Target, a co-chaperone DjlA N-terminal domain-containing protein from Chromatiaceae: MSTLELTPYPDNSAEALLRVITLFIVSDGEVADGEVEILDDLGVFETLGVDHNRFAEVFDAYCDDLIAHAGTSRYVGLNDLEWIDAVLAPVTEVSRRRMLARVLLLVARADGHFADSELAIYRRILERWEIDLDSLAEAD

Starting nanobody: QVQLQESGGGLVQAGGSLRLSCAASGSISRNSIMGWYRQAPGKQREFVAISGRTVTKYAGSVKGRFTISRDNAKNTVYLQMNSLEPEDTAVYYCNVANIFNIYWGQGTQVTVSA

The two are predicted to dock like this:
Amino acid sequence: MSTLELTPYPDNSAEALLRVITLFIVSDGEVADGEVEILDDLGVFETLGVDHNRFAEVFDAYCDDLIAHAGTSRYVGLNDLEWIDAVLAPVTEVSRRRMLARVLLLVARADGHFADSELAIYRRILERWEIDLDSLAEAD
Amino acid sequence: QVQLQESGGGLVQAGGSLRLSCAASGSISRNSIMGWYRQAPGKQREFVAISGRTVTKYAGSVKGRFTISRDNAKNTVYLQMNSLEPEDTAVYYCNVANIFNIYWGQGTQVTVSA
């Protein structure tokens, strides 16, 4: 694994959070229909104070960064954990971590199923951010 | 603090119709997605339908037979279930979710006899 190249964003910035969302929704190589519309209906962009154009810029930068990374090394299986951890690292505030964990869960659940890649990334997110899944939802 | 109460479940013959209702008590963010999920015995809870501000989605197995609708003034979501089949038998759960909270109802039993 060579040096990771990620666009630098300030810790807990809207861009850092949007990049985590981007990692999740492109994890299997395709953006599923309706995922961006779900983000919109949840008010994610309003909450972060950004518009769709800014999200598109973060999305494109992530894809460029990933291509630059993949051209210097090969991912094994579903996850390059070093890459995932680097994307997660700028999000340090507990409240923002929990908000993102809910957003990702809702995006995945709206289509009825986690894709295998999405589930693996989601489990890593919960592990790295020390989030108990049950704490995000109402008790049974 | 939000509580969800489902109603409208029951026993119906195949080909029949039921209308489920779910009333939410308390304050709900305007950026909430409301929806229906179901769980048959021994199976995982599965998606049925959701309604957001702009998004309406259905599981493939119910598309064309079920219709979700909302009354935002009453904080109530409905599921009109037509052309019911025995395979639709399940406990139906109401869900209200946003980026701050996720709420589930207690469920209402729907039983479709052949």

The site is mostly helical. One side is acidic, with target Glu37, Asp41 and Glu46 surrounding Ile38 and Leu42. The other offers nonpolar Met99, Val103 and Leu106 beside Arg102. Residues are numbered sequentially along each chain, not by an antibody scheme.

All complexes here are modeled, so structures and binding outcomes alike are predictions rather than measurements. Each trial mutates the best design so far, and its mutations carry forward only if it ranks better.

## Trial 1

What does N31I do in CDR1?

Prediction: The design ranks worse. Binder Asn31 rests against target Leu42 and Gly43 and hydrogen-bonds to Glu46, whereas isoleucine only grazes them. Its branched, nonpolar side chain probably fits this partly polar spot poorly.

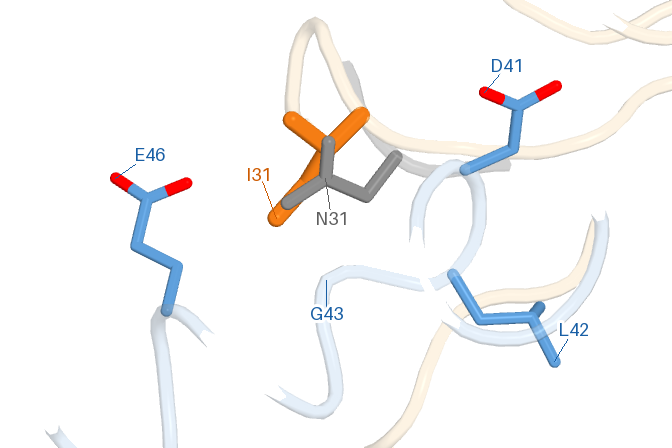
N31I, with the old side chain gray, the new one orange, and target Asp41, Leu42, Gly43 and Glu46 blue. In every panel, a dashed line is a polar contact in that particular model; some don't hold up in repeat predictions, and the text doesn't count them.

## Trial 2

How does I102T in CDR3 fare?

Prediction: It ranks about the same. The smaller, polar threonine gives up isoleucine's contact with target Ala137, which suggests that this contact contributes little.

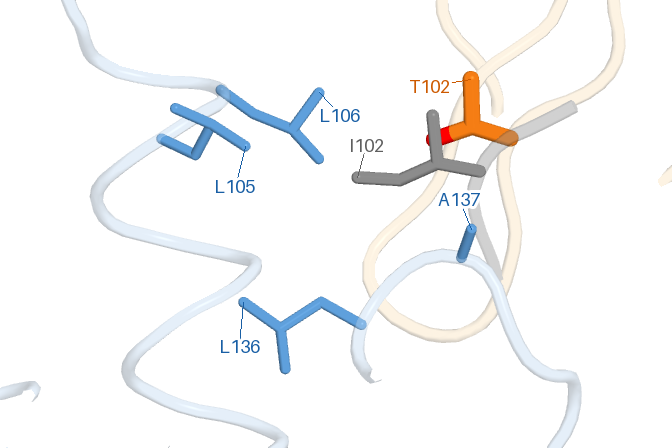
I102T near target Leu105, Leu106, Leu136 and Ala137.

## Trial 3

What follows from combining R30Y, T54D, I99T and Y103F?

Prediction: Predicted affinity is lower. In CDR1, Tyr30 loses arginine's salt bridge to target Glu46. In CDR2, Asp54 replaces a side-chain hydrogen bond to target Asp41 with a nearby like charge. In CDR3, Thr99 no longer reaches target Thr47, while position 103 stays off the interface. Any of the first three could be responsible.

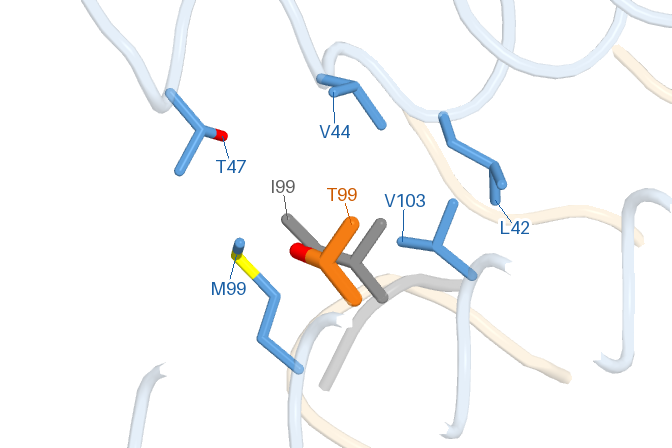
I99T among target Thr47, Met99 and Val103.

## Trial 4

What about R30V, I33V, N98Y and I102V, across CDR1 and CDR3?

Prediction: The nanobody is predicted to bind more weakly. The shorter valines lose the salt bridge to target Glu46, the contact with Ile38 and the firm contact with Ala137, respectively. Binder Tyr98, like asparagine, only brushes the surface. New packing by binder Ile99 and Phe100 apparently cannot compensate.

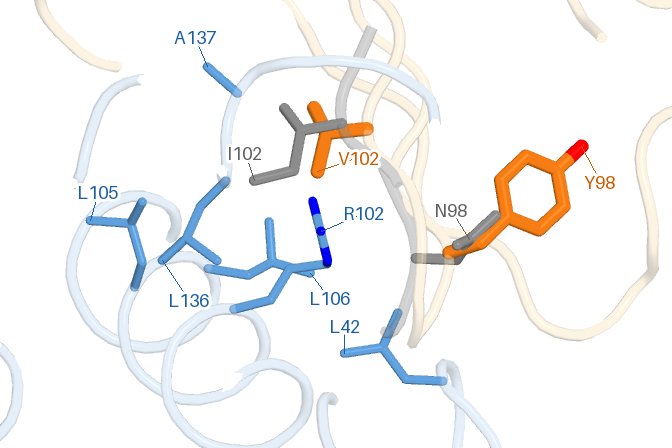
I102V and N98Y near target Leu42, Arg102, Leu106 and Ala137.

## Trial 5

How do I99W and F100W in CDR3 affect the design?

Prediction: It ranks far worse. Binder Trp99 keeps isoleucine's contacts with target Thr47, Met99 and Val103 and adds Leu17, Val44 and Leu48. Binder position 100 retains its backbone hydrogen bond to target Arg102. The contacts do not explain so large a drop, though the bulky rings may strain the loop.

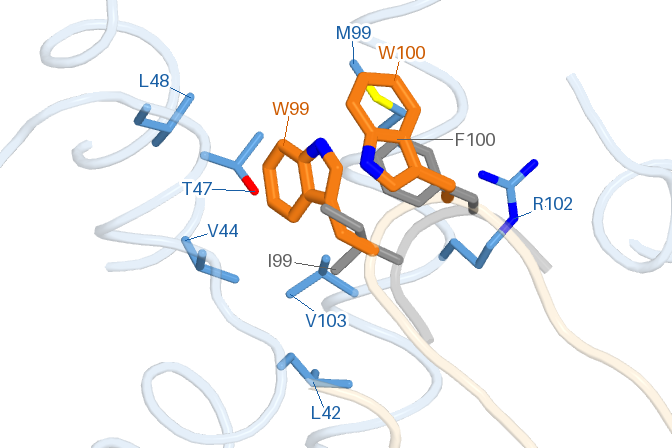
I99W and F100W beside target Val44, Thr47, Leu48, Met99 and Arg102.

## Trial 6

What happens with N31F in CDR1 and K57R in CDR2?

Prediction: Predicted affinity is higher, and both mutations carry forward. Binder Phe31 trades the hydrogen bond to target Glu46 for packing against it. Binder Arg57 keeps lysine's salt bridge to target Asp111, adds one to Glu37 and lies against Gly34. Arginine's broad charged group plausibly suits the gap between these acids, but neither mutation is tested alone.

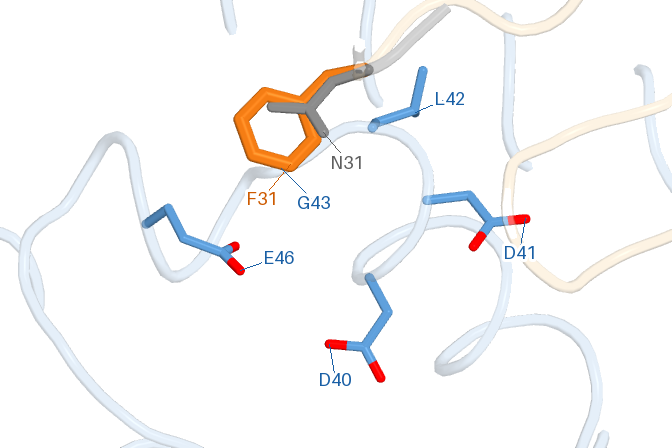
N31F beside target Leu42, Gly43 and Glu46.

## Trial 7

What does Y103F do by itself?

Prediction: The ranking is essentially unchanged. Neither ring at this CDR3 position holds a contact with the target, so the hydroxyl seems dispensable.

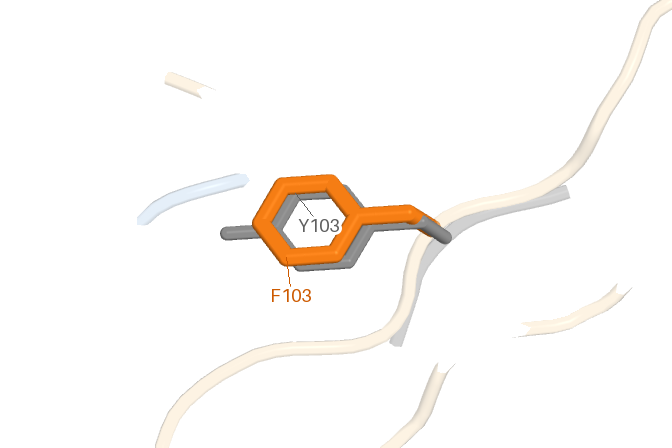
Y103F, with no target residue close enough to draw.

## Trial 8

Does I33L in CDR1 matter?

Prediction: The design is predicted to bind more tightly, and Leu33 is kept. Isoleucine touches target Ile38 and Leu42, but leucine touches only Leu42, so the contacts do not explain the gain. Moving the branch away from the backbone may ease the fit on this nonpolar patch.

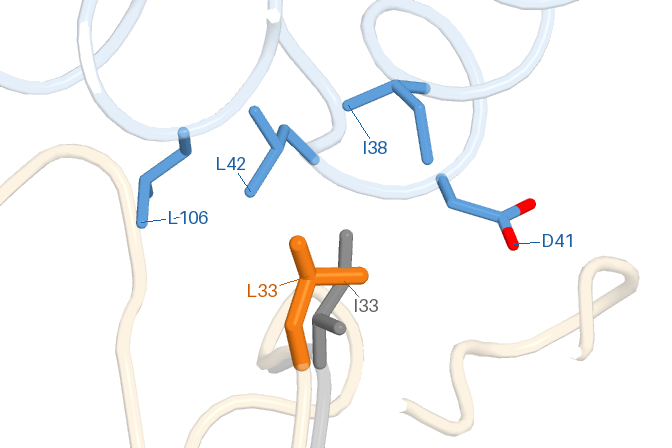
I33L near target Ile38, Asp41, Leu42 and Leu106.

## Trial 9

How do R53L in CDR2 and N101G in CDR3 fare?

Prediction: Predicted affinity holds about level. Binder Leu53 loses arginine's hydrogen bond to the backbone of target Asp40, but its own backbone still bonds to Asp41, which may matter more. Binder position 101 only skims the target before and after.

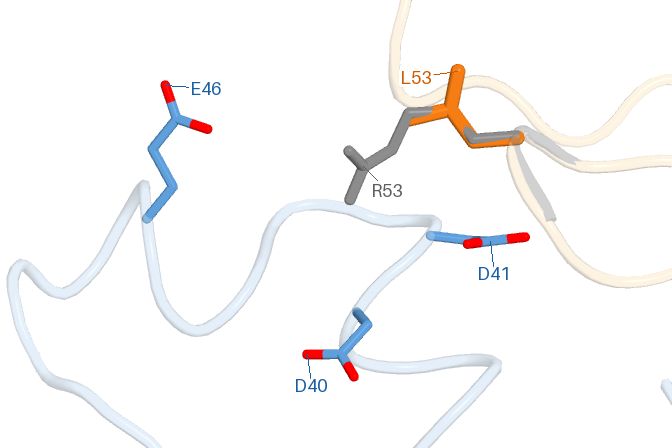
R53L near target Asp40, Asp41 and Glu46.

## Trial 10

What comes of F31H, R53L, A97G and F100Y together?

Prediction: By the model, this design is more likely to bind, and all four carry forward. Binder His31 still lies against target Leu42 and Gly43, and its polar ring adds hydrogen bonds to Glu46 and the Asp41 backbone. Binder Leu53 and Tyr100 preserve the backbone bonds at their positions, while Gly97 in CDR3 loosens the contact with target Leu106. The credit cannot be assigned to one mutation.

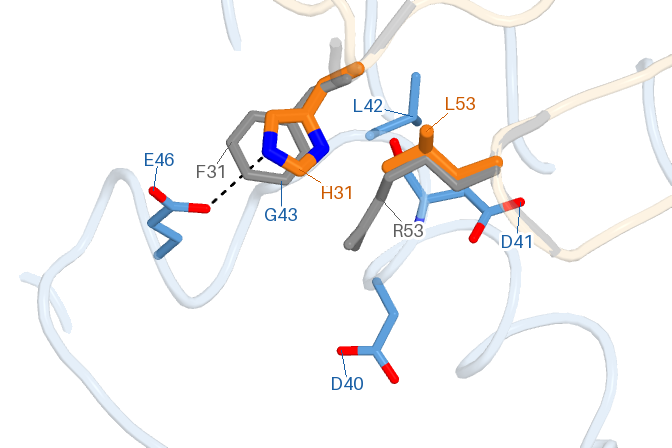
F31H and R53L beside target Asp41, Leu42, Gly43 and Glu46.

## Trial 11

What do H31V in CDR1 and G52H in CDR2 do?

Prediction: The design ranks far worse. The model finds no reliable placement for it, so new contacts cannot be read. Valine cannot make histidine's side-chain hydrogen bonds, and a ring replacing binder Gly52 might crowd target Asp41, but both explanations are conjecture.

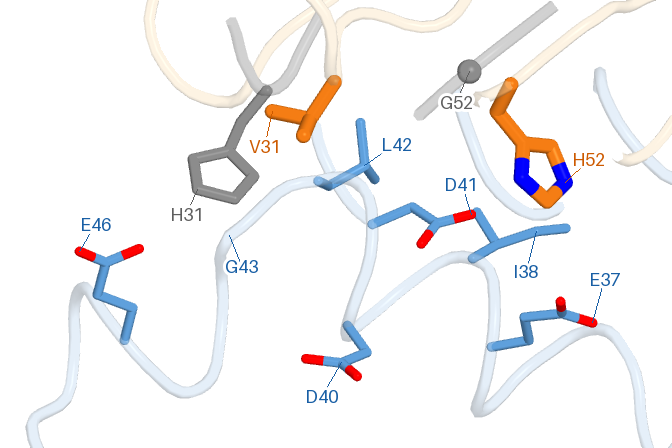
H31V and G52H with target Ile38, Asp41, Leu42 and Glu46.

## Trial 12

How does L53M in CDR2 compare?

Prediction: It ranks much the same. Both residues hydrogen-bond to target Asp41 through the backbone, so the choice of side chain seems to matter little.

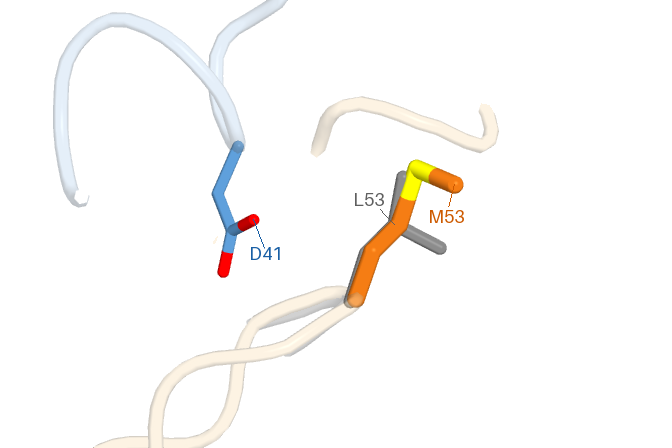
L53M beside target Asp41.

## Trial 13

What is the effect of L33V with L53A?

Prediction: Weaker binding is predicted. Binder Val33 keeps target Leu42 but exchanges Ile38 for Leu106, while binder Ala53 retains the backbone bond. Binder Arg57 also loses its hold on target Gly34 and Asp111. Since position 53 tolerates other changes, the shorter valine is the likelier cause, though it is not isolated.

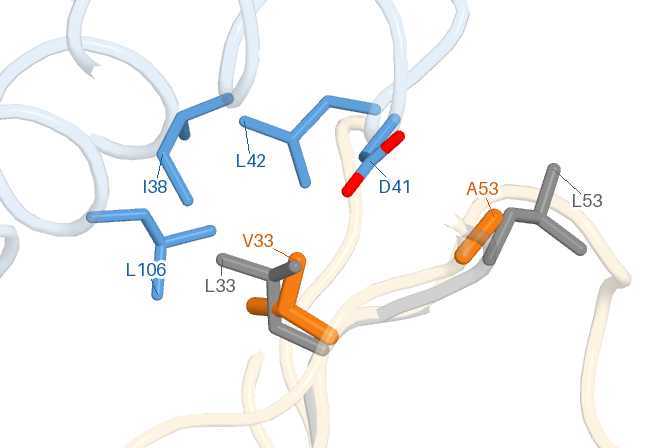
L33V and L53A near target Ile38, Asp41, Leu42 and Leu106.

## Trial 14

What if H31N restores the original CDR1 residue?

Prediction: Predicted affinity barely moves. Binder Asn31 keeps the contacts with target Leu42, Gly43 and the Asp41 backbone but lacks histidine's hydrogen bond to Glu46. That bond therefore appears nonessential here.

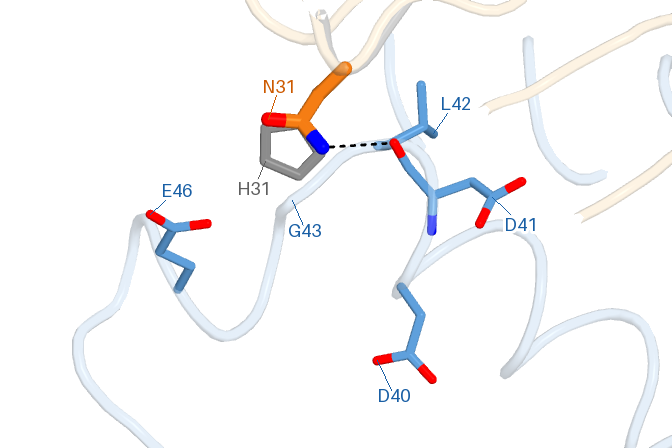
H31N beside target Asp41, Leu42, Gly43 and Glu46.

## Trial 15

How do L33F, L53H, I102V and Y103L fare together?

Prediction: The model makes binding far less likely. Binder Phe33 adds target Asp41 to leucine's contacts, while binder Arg57 loses target Gly34 and Ile38, perhaps displaced by the ring. Binder Val102 keeps target Arg102 but gives up Leu106 and Ala137. Contacts at binder positions 53 and 103 are unchanged. Crowding and lost packing may both contribute.

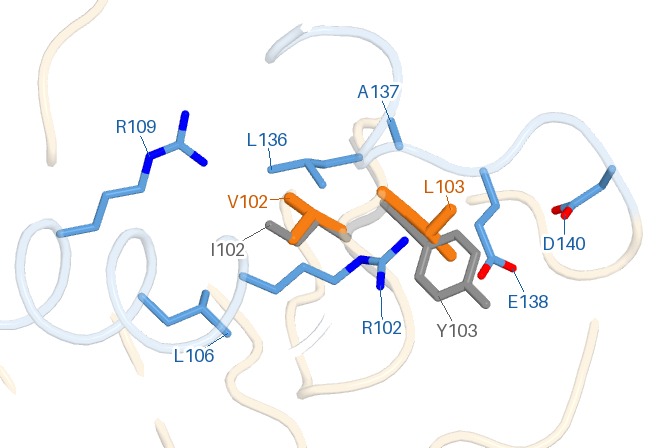
I102V and Y103L near target Arg102, Leu106, Arg109 and Ala137.

## Trial 16

What does G52D do in CDR2?

Prediction: Predicted affinity is far lower. Where glycine just brushes target Asp41, aspartate presses a like charge against it, and binder Leu53 and Val55 lose their backbone hydrogen bonds to that residue. Repulsion and added bulk probably disrupt the loop's grip, and bulk could also account for the earlier result with histidine.

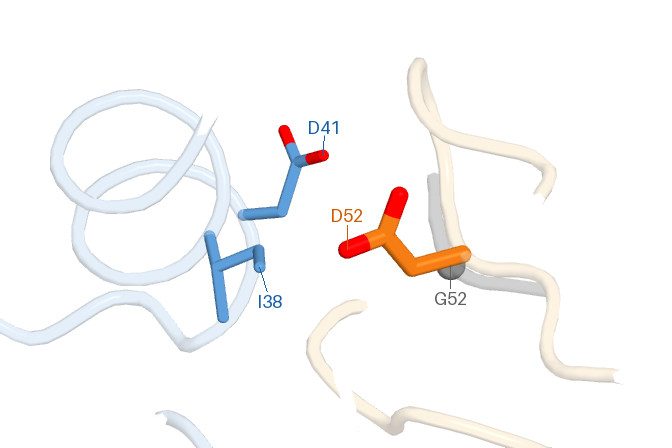
G52D beside target Ile38 and Asp41.

## Trial 17

How does R57N in CDR2 compare?

Prediction: It ranks worse. The short, neutral asparagine hydrogen-bonds to the backbone of target Ala110 but loses the salt bridges to Glu37 and Asp111 and the packing against Gly34 and Ile38. This position seems to need reach and positive charge.

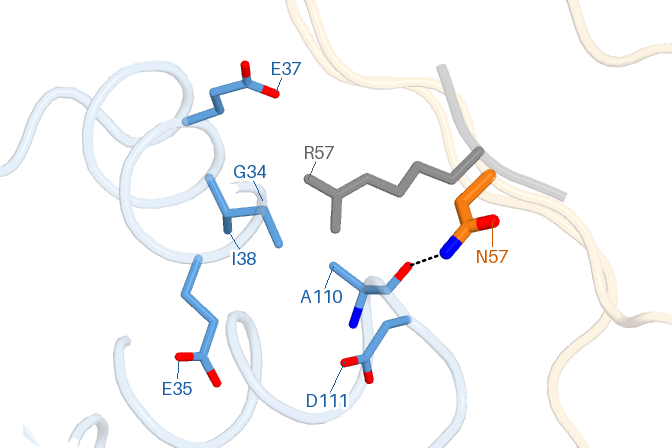
R57N among target Gly34, Glu37, Ile38, Ala110 and Asp111.

## The resulting design

The best design overall comes from trial 10 and ranks far better than the start, with a confidently modeled interface. It carries N31H, I33L, R53L, K57R, A97G and F100Y.

Final nanobody: QVQLQESGGGLVQAGGSLRLSCAASGSISRHSLMGWYRQAPGKQREFVAISGLTVTRYAGSVKGRFTISRDNAKNTVYLQMNSLEPEDTAVYYCNVGNIYNIYWGQGTQVTVSA

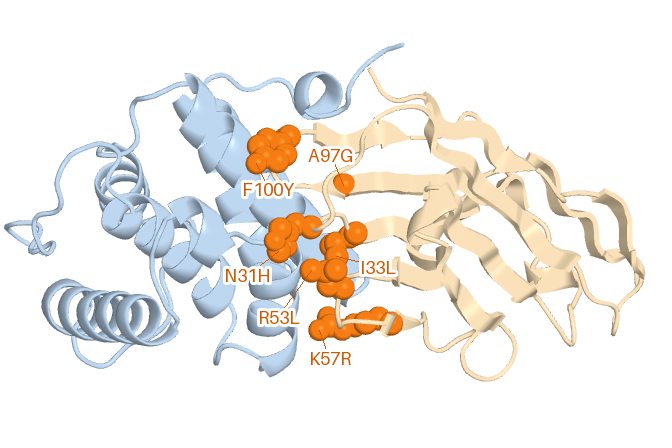
The final complex, with the target pale blue, the binder pale orange and side chains that differ from the start as orange spheres.

## What this target wants

The predictions favor a CDR2 that holds target Asp41 through the backbone of binder residues 53 to 55, with glycine at 52 and threonine at 54. They also favor positive charges facing the target's acids: binder Arg57 between Glu37 and Asp111, and probably binder Arg30 at Glu46.

In CDR1, leucine at 33 suits target Ile38 and Leu42, and histidine or asparagine serves at 31. In CDR3, Ile99 and Ile102 cover the nonpolar surface around target Met99, Val103 and Leu106. The side chains at binder positions 53 and 103 appear tolerant of change.

The predictions disfavor an acid beside target Asp41, isoleucine at binder position 31 and a short, neutral residue at 57. Less certainly, because these mutations come in combinations, they also disfavor histidine at 52, valine or phenylalanine at 33, and paired tryptophans at 99 and 100.